Engineer: The target is a bacterial FCP1 homology domain-containing protein, and the binder is a 67-residue minibinder.

Target: MDQVNKKLLILDLDETLIHATEQPLSYRYDFRVGHYYVYKRPEVDRFLNFCAEYLKVAVWTASSEAYADSVVGQLVGQKLSLEFIWARGRCVTKFDSENYQYLFLKDLKKVKKKGFSLESVIVVDDSPEKLSRNYGNLVRISPFEGDQSDAELIHLMPYLKSLIPHTDVRKIEKRGWRRRLTQPPFNH

Starting design: VRREPVYENPEDRRIYRVMREALQAARAAYAANPTPATRRQVRIEEKKLARIPRELDPFVPYREVPQ

Structure prediction before any mutation:
Amino acid sequence: MDQVNKKLLILDLDETLIHATEQPLSYRYDFRVGHYYVYKRPEVDRFLNFCAEYLKVAVWTASSEAYADSVVGQLVGQKLSLEFIWARGRCVTKFDSENYQYLFLKDLKKVKKKGFSLESVIVVDDSPEKLSRNYGNLVRISPFEGDQSDAELIHLMPYLKSLIPHTDVRKIEKRGWRRRLTQPPFNH
Amino acid sequence: VRREPVYENPEDRRIYRVMREALQAARAAYAANPTPATRRQVRIEEKKLARIPRELDPFVPYREVPQ
């Protein structure tokens, strides 16, 4: 009944929910994708269950479609219904001449065109440059690179829950959210 | 000896080449002026290059190439 107007959460994969390596780390990997050893971020299954209860969930990764499909199949399977799985083909490829590199931007105009109101869209990503066109929707998470003591998803759950009652998430200061969890947040 | 992905798609080859050139330039800058800043830039470009195959095509074969 109360699932009408649920906010949309868009999740990155690499360094956000998983870490993929060409060489095994010092502990047992969770699954393989191609020649990669894939490690699930601590508490990722609990986190995904939380997301499914409170939010509409989607995946958007800058990786290839084949990699994304394989990772999502192993990580999510049939446990929750995703609104979409988008890969590099939905990103805007931009050449950054200042740093002589290619960037794959997640431009939320594409999410708006799919029928989502951007005031109710939250994007979790470790790479803020990918959200440079919609910085106000970003919840930046520290990159997961295999540290088994990583607790970021545990802290992210109550933070995401705190965003749900706000009419426009873009008006909430989200930079430094992780540090501010040791102090009461200020609502403005 | 290093390993490189072998892309059939010309766009993927071009993107990978550009990222390799950035690493080569950072390494040249470090060699010419060894500082903590130039060393950090090499590490940044190494991480970018290591991540790019997942963004292009993670299932292509790799070959060994001389450095």
């Amino acid at each position: 009944m109360d699932q009408v107007n649920k906010k949309l959460l868009i999740l990155d994969l690499d360094e956000t929910l998983i870490h993929a390596t060409e060489q095994p780390l010092s502990y047992r990997y969770d699954f393989r994708v191609g020649h990669y050893y894939v490690y699930k971020r601590p508490e990722v299954d609990r986190f995904l269950n939380f997301c499914a209860e409170y939010l509409k969930v989607a995946v958007w990764t800058a990786s290839s479609e084949a990699y994304a499909d394989s990772v999502v199949g192993q990580l999510v399977g049939q446990k929750l219904s995703l609104e979409f799985i988008w890969a590099r083909g939905r990103c805007v490829t931009k050449f950054d001449s200042e740093n002589y590199q290619y960037l794959f931007l997640k431009d939320l105009k594409k999410v708006k065109k799919k029928g989502f109101s951007l005031e109710s869209v939250i994007v979790v990503d470790d790479s803020p440059e990918k959200l440079s066109r919609n910085y106000g929707n970003l919840v930046r998470i520290s990159p997961f690179e295999g540290d088994q003591s990583d607790a970021e998803l545990i802290h992210l759950m109550p933070y995401l829950k705190s965003l749900i009652p706000h009419t426009d998430v873009r008006k909430i200061e989200k930079r430094g959210w992780r540090r501010r969890l040791t102090q009461p947040p200020f609502n403005h | 000896v290093r390993r490189e992905p072998v892309y059939e798609n010309p766009e993927d080859r071009r993107i990978y080449r550009v990222m390799r050139e950035a690493l080569q330039a950072a390494r040249a800058a470090y060699a010419a002026n060894p500082t903590p800043a130039t060393r950090r830039q090499v590490r940044i470009e190494e991480k970018k290059l290591a991540r790019i195959p997942r963004e292009l095509d993670p299932f292509v074969p790799y070959r060994e190439v001389p450095q």

Where does the binder sit?

Analyst: It spans the target's aromatic patch of Y100, Y102 and F104, the acidic pair D14 and E15, and a surface around V33, Y36 and Y67. All structures and binding effects here are computed predictions, not experimental measurements.

Engineer: The first trial is A50K, at a binder alanine in helix 2 with no lasting target contact. How would you categorise it?

Analyst: Affinity-neutral, by prediction, so it is not kept. The lysine finds no partner either, and binder Y62 loses its packing against target H35 at no apparent cost.

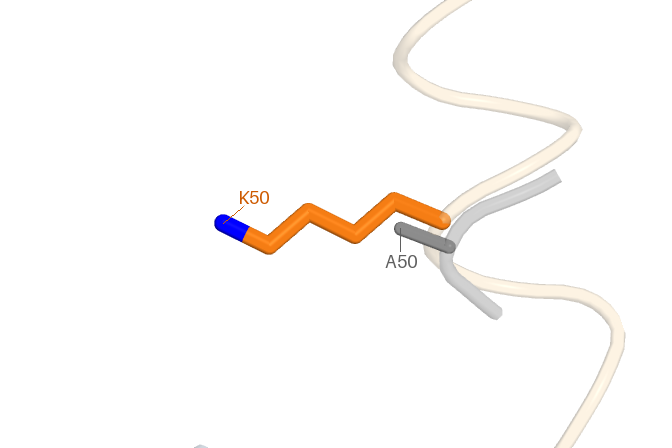
A50K, with no target residue near enough to draw; close-ups show the old side chain in gray, the new in orange and target residues in blue. Only one of the repeated predictions is pictured each time, with dashes for its possible hydrogen bonds; some don't hold up in repeat predictions, and the text doesn't count them.

Engineer: Binder I15, in helix 1, rests against target Y102 and F104. Briefly, I15Q and binding?

Analyst: It impairs predicted binding, so isoleucine stays. The variant cannot be placed reliably on the target, but a polar amide is probably a poor substitute for a hydrocarbon against those rings.

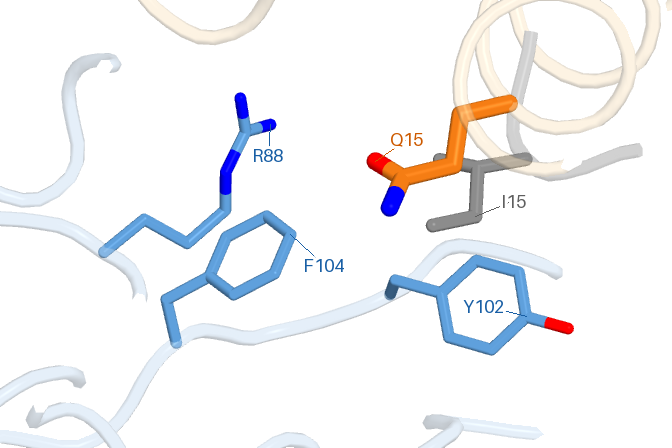
I15Q, with target R88, Y102 and F104.

Engineer: Binder K48, in helix 2, lies against target Q101 and hydrogen-bonds to it. Does the K48S variant bind less well than the best design so far?

Analyst: No, it is predicted to bind about as well, and lysine stays. Serine keeps the hydrogen bond but not the packing, and binder V18 comes away from target Y100. A long side chain seems dispensable here.

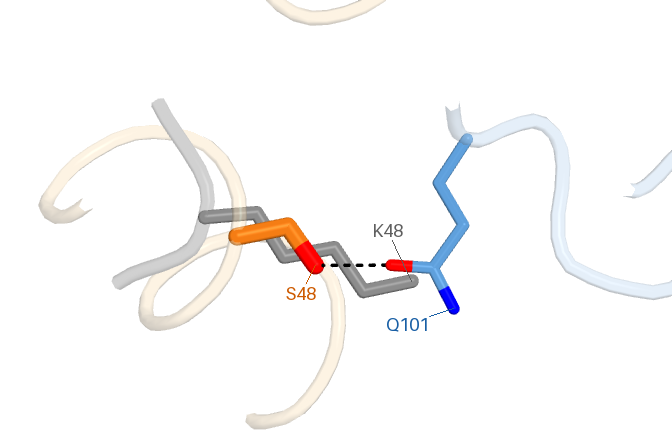
K48S, with target Q101.

Engineer: Binder R14, in helix 1, hydrogen-bonds to target Y102, and binder P58, in the loop after helix 2, sits against target Y36 and Y67. Does R14K+P58A do anything to binding at all?

Analyst: Yes, it strengthens predicted binding, and both swaps carry forward. K14 only grazes Y102, A58 keeps Y67 but not Y36, and binder Y62 loses its packing on target H35. These losses don't explain the gain, and this trial cannot credit either swap alone.

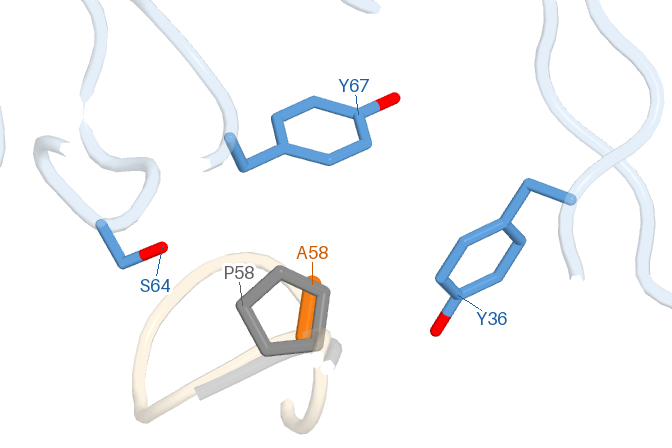
P58A, with target Y36, S64 and Y67.

Engineer: Binder V60, in that loop, has no persistent target contact. Is the V60A variant a weaker or stronger partner?

Analyst: Stronger, it appears from the prediction, and it becomes the best design so far. Alanine makes no lasting contact either, so the contacts leave the reason open.

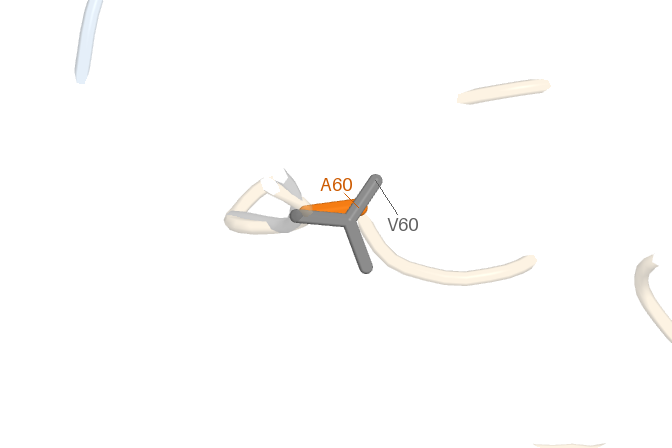
V60A, with no target residue near enough to draw.

Engineer: Binder L56, in helix 2, hydrogen-bonds through its backbone to target R88. Should I expect L56Y to boost binding?

Analyst: No, expect a steep decline, so leucine stays. No dependable bound structure emerges. The larger ring may be hard to accommodate, though that is only an inference.

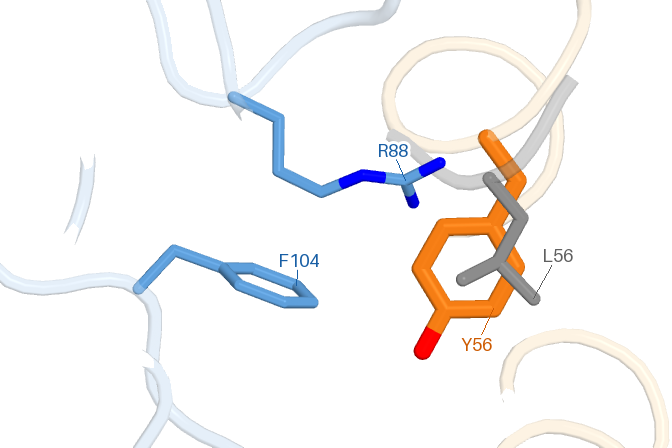
L56Y, with target R88 and F104.

Engineer: Binder P53, in helix 2, just brushes target Y36. Is P53T affinity-enhancing, affinity-reducing or affinity-neutral?

Analyst: Strongly affinity-enhancing in the prediction, and it is kept. Threonine itself only skims target E22 and Y36. Further along, binder A58 now packs against target Y36, the A60 backbone hydrogen-bonds to target H35, and binder Y62 returns to that histidine. Binder R54 loses its backbone hydrogen bond to target S64. Proline restricts the backbone and lacks an amide hydrogen, so replacing it may let the following loop settle better.

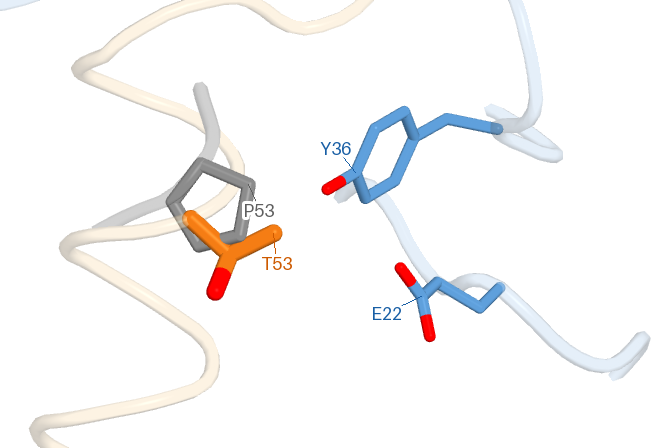
P53T, with target E22 and Y36.

Engineer: Binder K48 now simply leans on target Q101. In brief, what does K48R do to binding?

Analyst: No appreciable predicted effect, so it is not kept. Arginine retains the packing and adds hydrogen bonds to Q101 and the backbone of target N99. These may merely replace bonds to water.

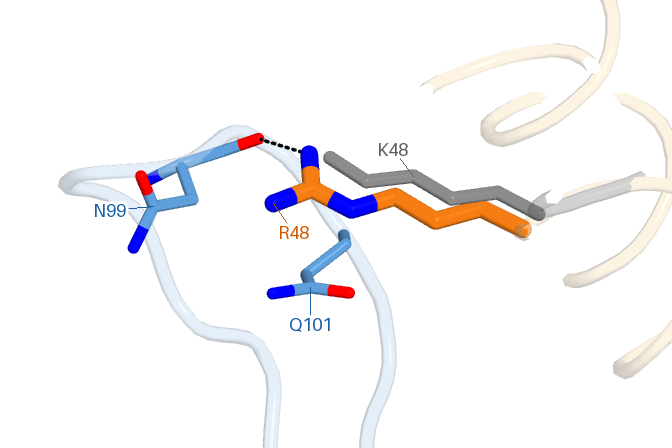
K48R, with target N99 and Q101.

Engineer: Binder Q41, in helix 2, has no regular target partner, while K48 lies against target Q101. Does the Q41R+K48R variant bind less well than the best design so far?

Analyst: No, about as well in the model, and neither swap is kept. R48 again bonds to target N99 and Q101, while R41 finds no partner, which may be why it adds nothing.

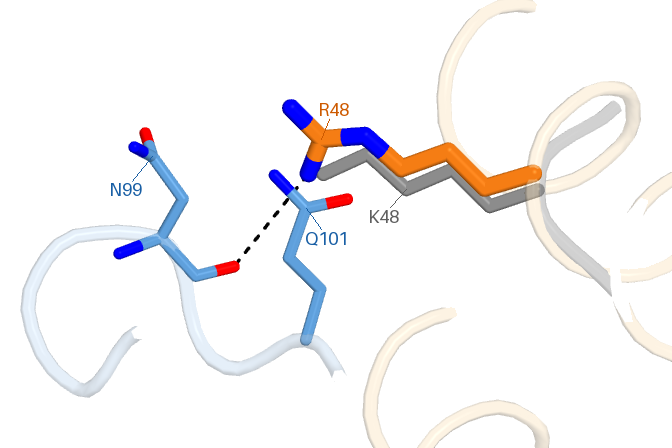
K48R, with target N99 and Q101.

Engineer: Binder F59, in the loop, nestles against target V33, G34, A66 and Y67. Does F59R affect binding at all?

Analyst: Yes, it greatly weakens predicted binding and is dropped. Arginine only grazes V33 and A66. Binder R54 also loses its packing against target D14 and Y67, as does binder E55 against target S63. This largely nonpolar patch probably suits a phenyl ring far better than a charge, and the ring may steady nearby contacts.

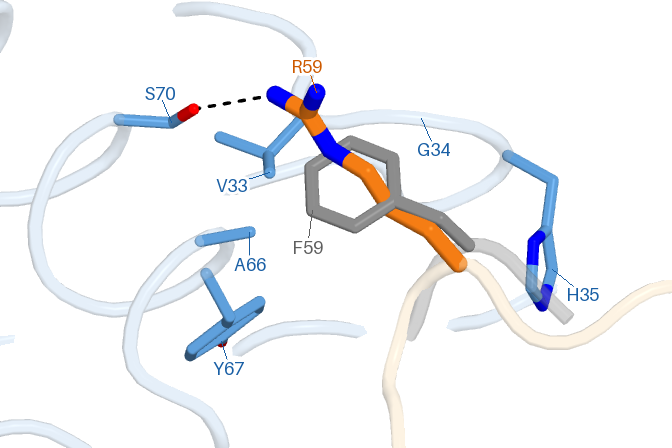
F59R, with target V33, G34, H35, A66, Y67 and S70.

Engineer: Take Q41R alone, where the binder's glutamine has no lasting target contact. Is that a weaker or stronger partner?

Analyst: Apparently neither, by prediction, so glutamine stays. Arginine again fails to engage the target, suggesting this position lies outside the working interface.

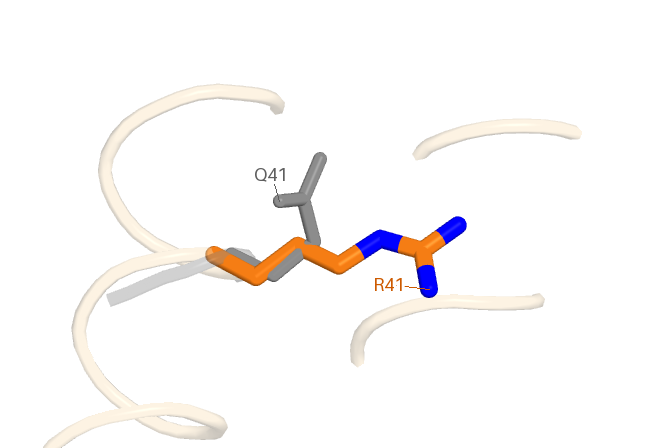
Q41R, with no target residue near enough to draw.

Engineer: Binder A58 sits against target Y36 and Y67. Should I expect A58P, which restores the starting residue, to boost binding?

Analyst: No, expect a decline, and alanine stays. Proline touches both tyrosines, and the binder's R54 backbone gains a hydrogen bond to target S63. But R54 loses its packing against target D14 and Y67, and binder E55 against S63. Proline's rigidity may displace those residues. This comparison does isolate a preference for alanine, at least in the current design.

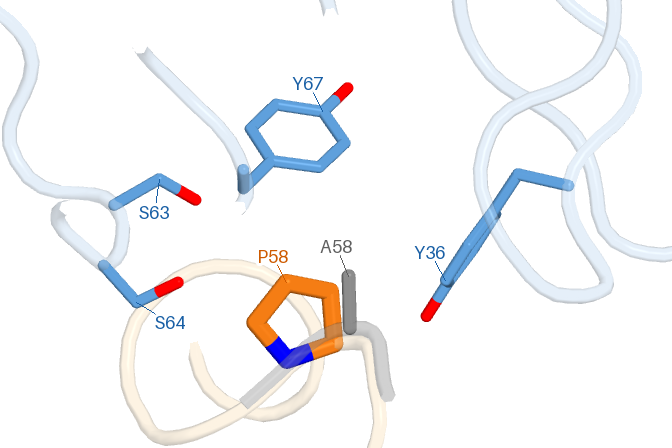
A58P, with target Y36, S63, S64 and Y67.

Engineer: How would you categorise A58N, at the same alanine beside target Y36 and Y67?

Analyst: Affinity-reducing, as modelled, so it is dropped. Asparagine leaves the tyrosines and only brushes target S64 and R88. Binder L56 gains packing against target F104, but the backbone hydrogen bonds from L56 to R88 and from binder A60 to target H35 disappear. With the proline result, this suggests the position suits a small nonpolar residue that leaves the backbone some freedom.

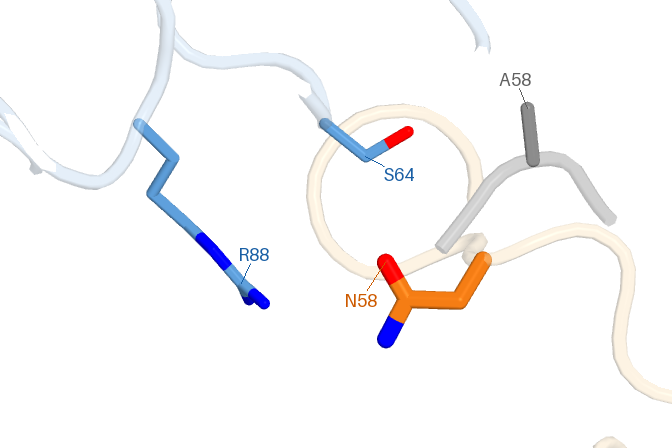
A58N, with the old binder laid onto the new pose, beside target S64 and R88.

Engineer: Binder L56 still bonds through its backbone to target R88. Briefly, L56Y and binding, now that the binder carries T53?

Analyst: It severely impairs predicted binding again, so leucine stays. Tyrosine keeps the backbone bond and reaches target F104, but binder I15 loses that ring. Binder D12 loses its salt bridge to R88, and binder K48 its packing against target Q101. The bulky ring probably gains its contact by crowding helix 1 aside.

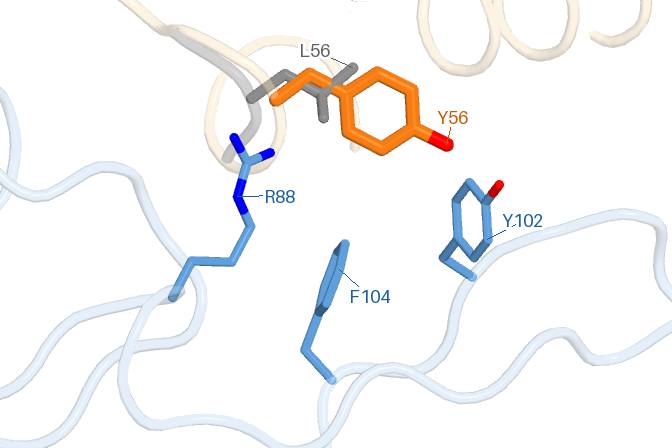
L56Y, with target R88, Y102 and F104.

Engineer: Binder I15 rests on target Y102 and F104. Does the I15D variant bind less well than the best design so far?

Analyst: Yes, far less well in the prediction, and it is dropped. Aspartate keeps Y102 but not F104. Binder I52 also loses F104, and binder R54 its packing against target D14 and Y67. As with glutamine, polarity seems unwelcome on this aromatic patch, and partly burying a charge is probably costlier still.

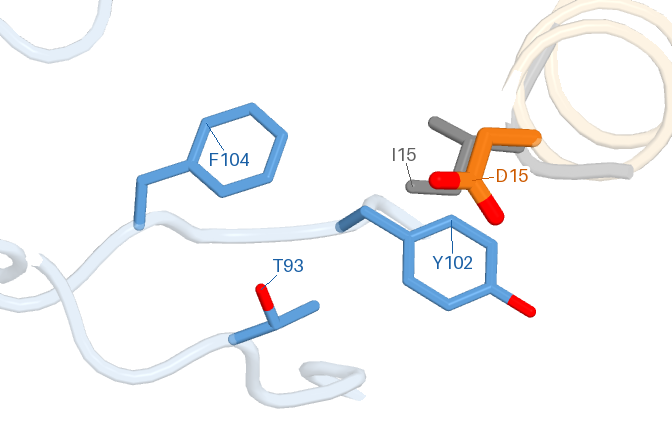
I15D, with target T93, Y102 and F104.

Engineer: Neither Q41 nor E45, in the binder's helix 2, holds a target contact. Does Q41R+E45N do anything to binding?

Analyst: Not really, it is predicted to be neutral and is not kept. Neither new residue engages the target. Binder K48 loses its packing against target Q101, and binder A60 its bond to target H35, so those contacts seem expendable here.

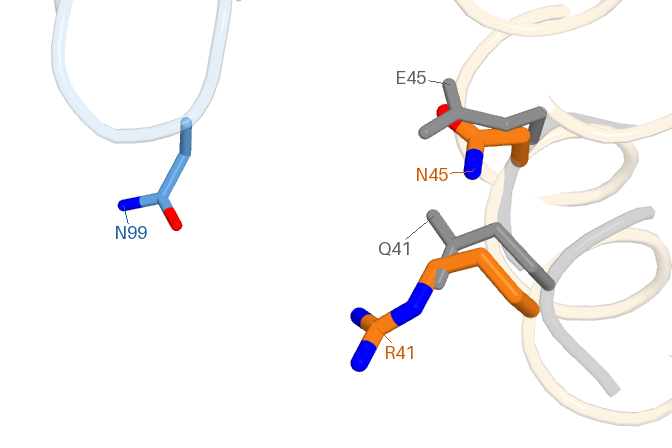
Q41R+E45N, with target N99.

Engineer: Binder R51, in helix 2, no longer has its starting bonds to target E15, D126 and S127, but remains near the like charge of target K130. Is the R51T variant a weaker or stronger partner?

Analyst: Apparently neither, as computed, so arginine stays. Threonine removes the like-charge pairing and makes no lasting contact. Any repulsion may be mild, or offset by the acidic residues nearby.

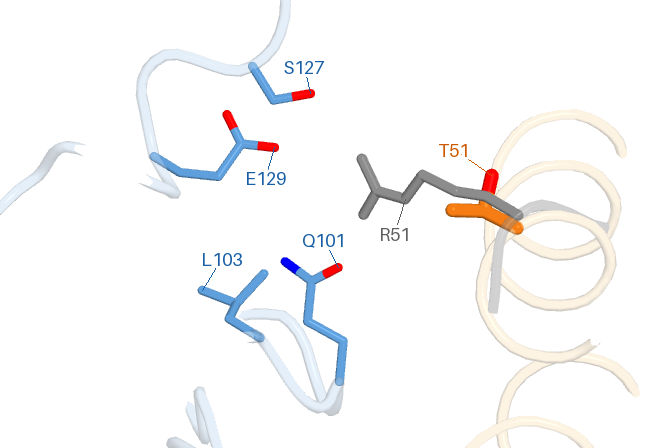
R51T, with target Q101, L103, S127 and E129.

Engineer: Binder K14 only grazes target Y102. Should I expect K14W to boost binding?

Analyst: No, expect little change, and lysine stays. Tryptophan both packs against Y102 and hydrogen-bonds to it. The contacts don't explain why that brings no gain.

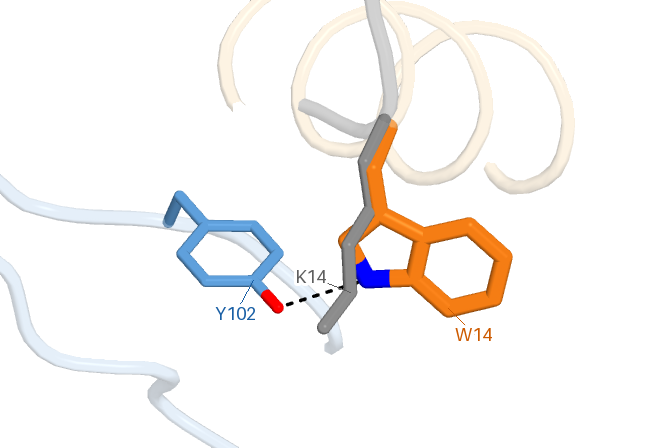
K14W, with target Y102.

Engineer: Which design is best overall?

Analyst: The one carrying R14K+P53T+P58A+V60A. It is predicted to bind far better than the start, with a confidently modelled interface.

Final design: VRREPVYENPEDRKIYRVMREALQAARAAYAANPTPATRRQVRIEEKKLARITRELDAFAPYREVPQ

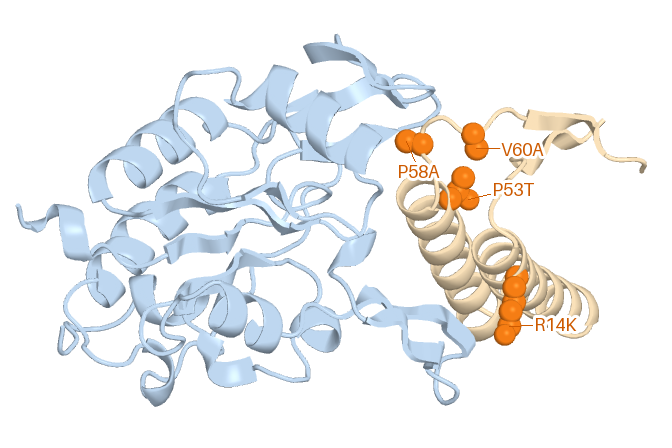
The final complex, with the target in pale blue, the binder in pale orange and the side chains changed by R14K+P53T+P58A+V60A as orange spheres.

Engineer: What does this target want from a binder?

Analyst: The predictions favor hydrophobic anchors: binder I15 against target Y102 and F104, and the ring of binder F59 against target V33, G34, A66 and Y67. They also favor threonine over proline at binder position 53, a small alanine at 58 against target Y36 and Y67, and alanine over valine at 60, perhaps because these let the loop settle.

Binder V18, M19 and I52 add packing around the aromatic patch. Salt bridges join binder D12 to target R88, K47 to target E145, R54 to target D14 and E15, and E55 to target K130. No swap tests these positions, so their value is inferred from the structure.

On the binder, the predictions argue against polar residues at 15, arginine at 59, tyrosine at 56, and proline or asparagine at 58. Positions 14, 41, 45, 48, 50 and 51 tolerate the swaps tried, but extra contacts at 14 and 48 bring no predicted gain in binding.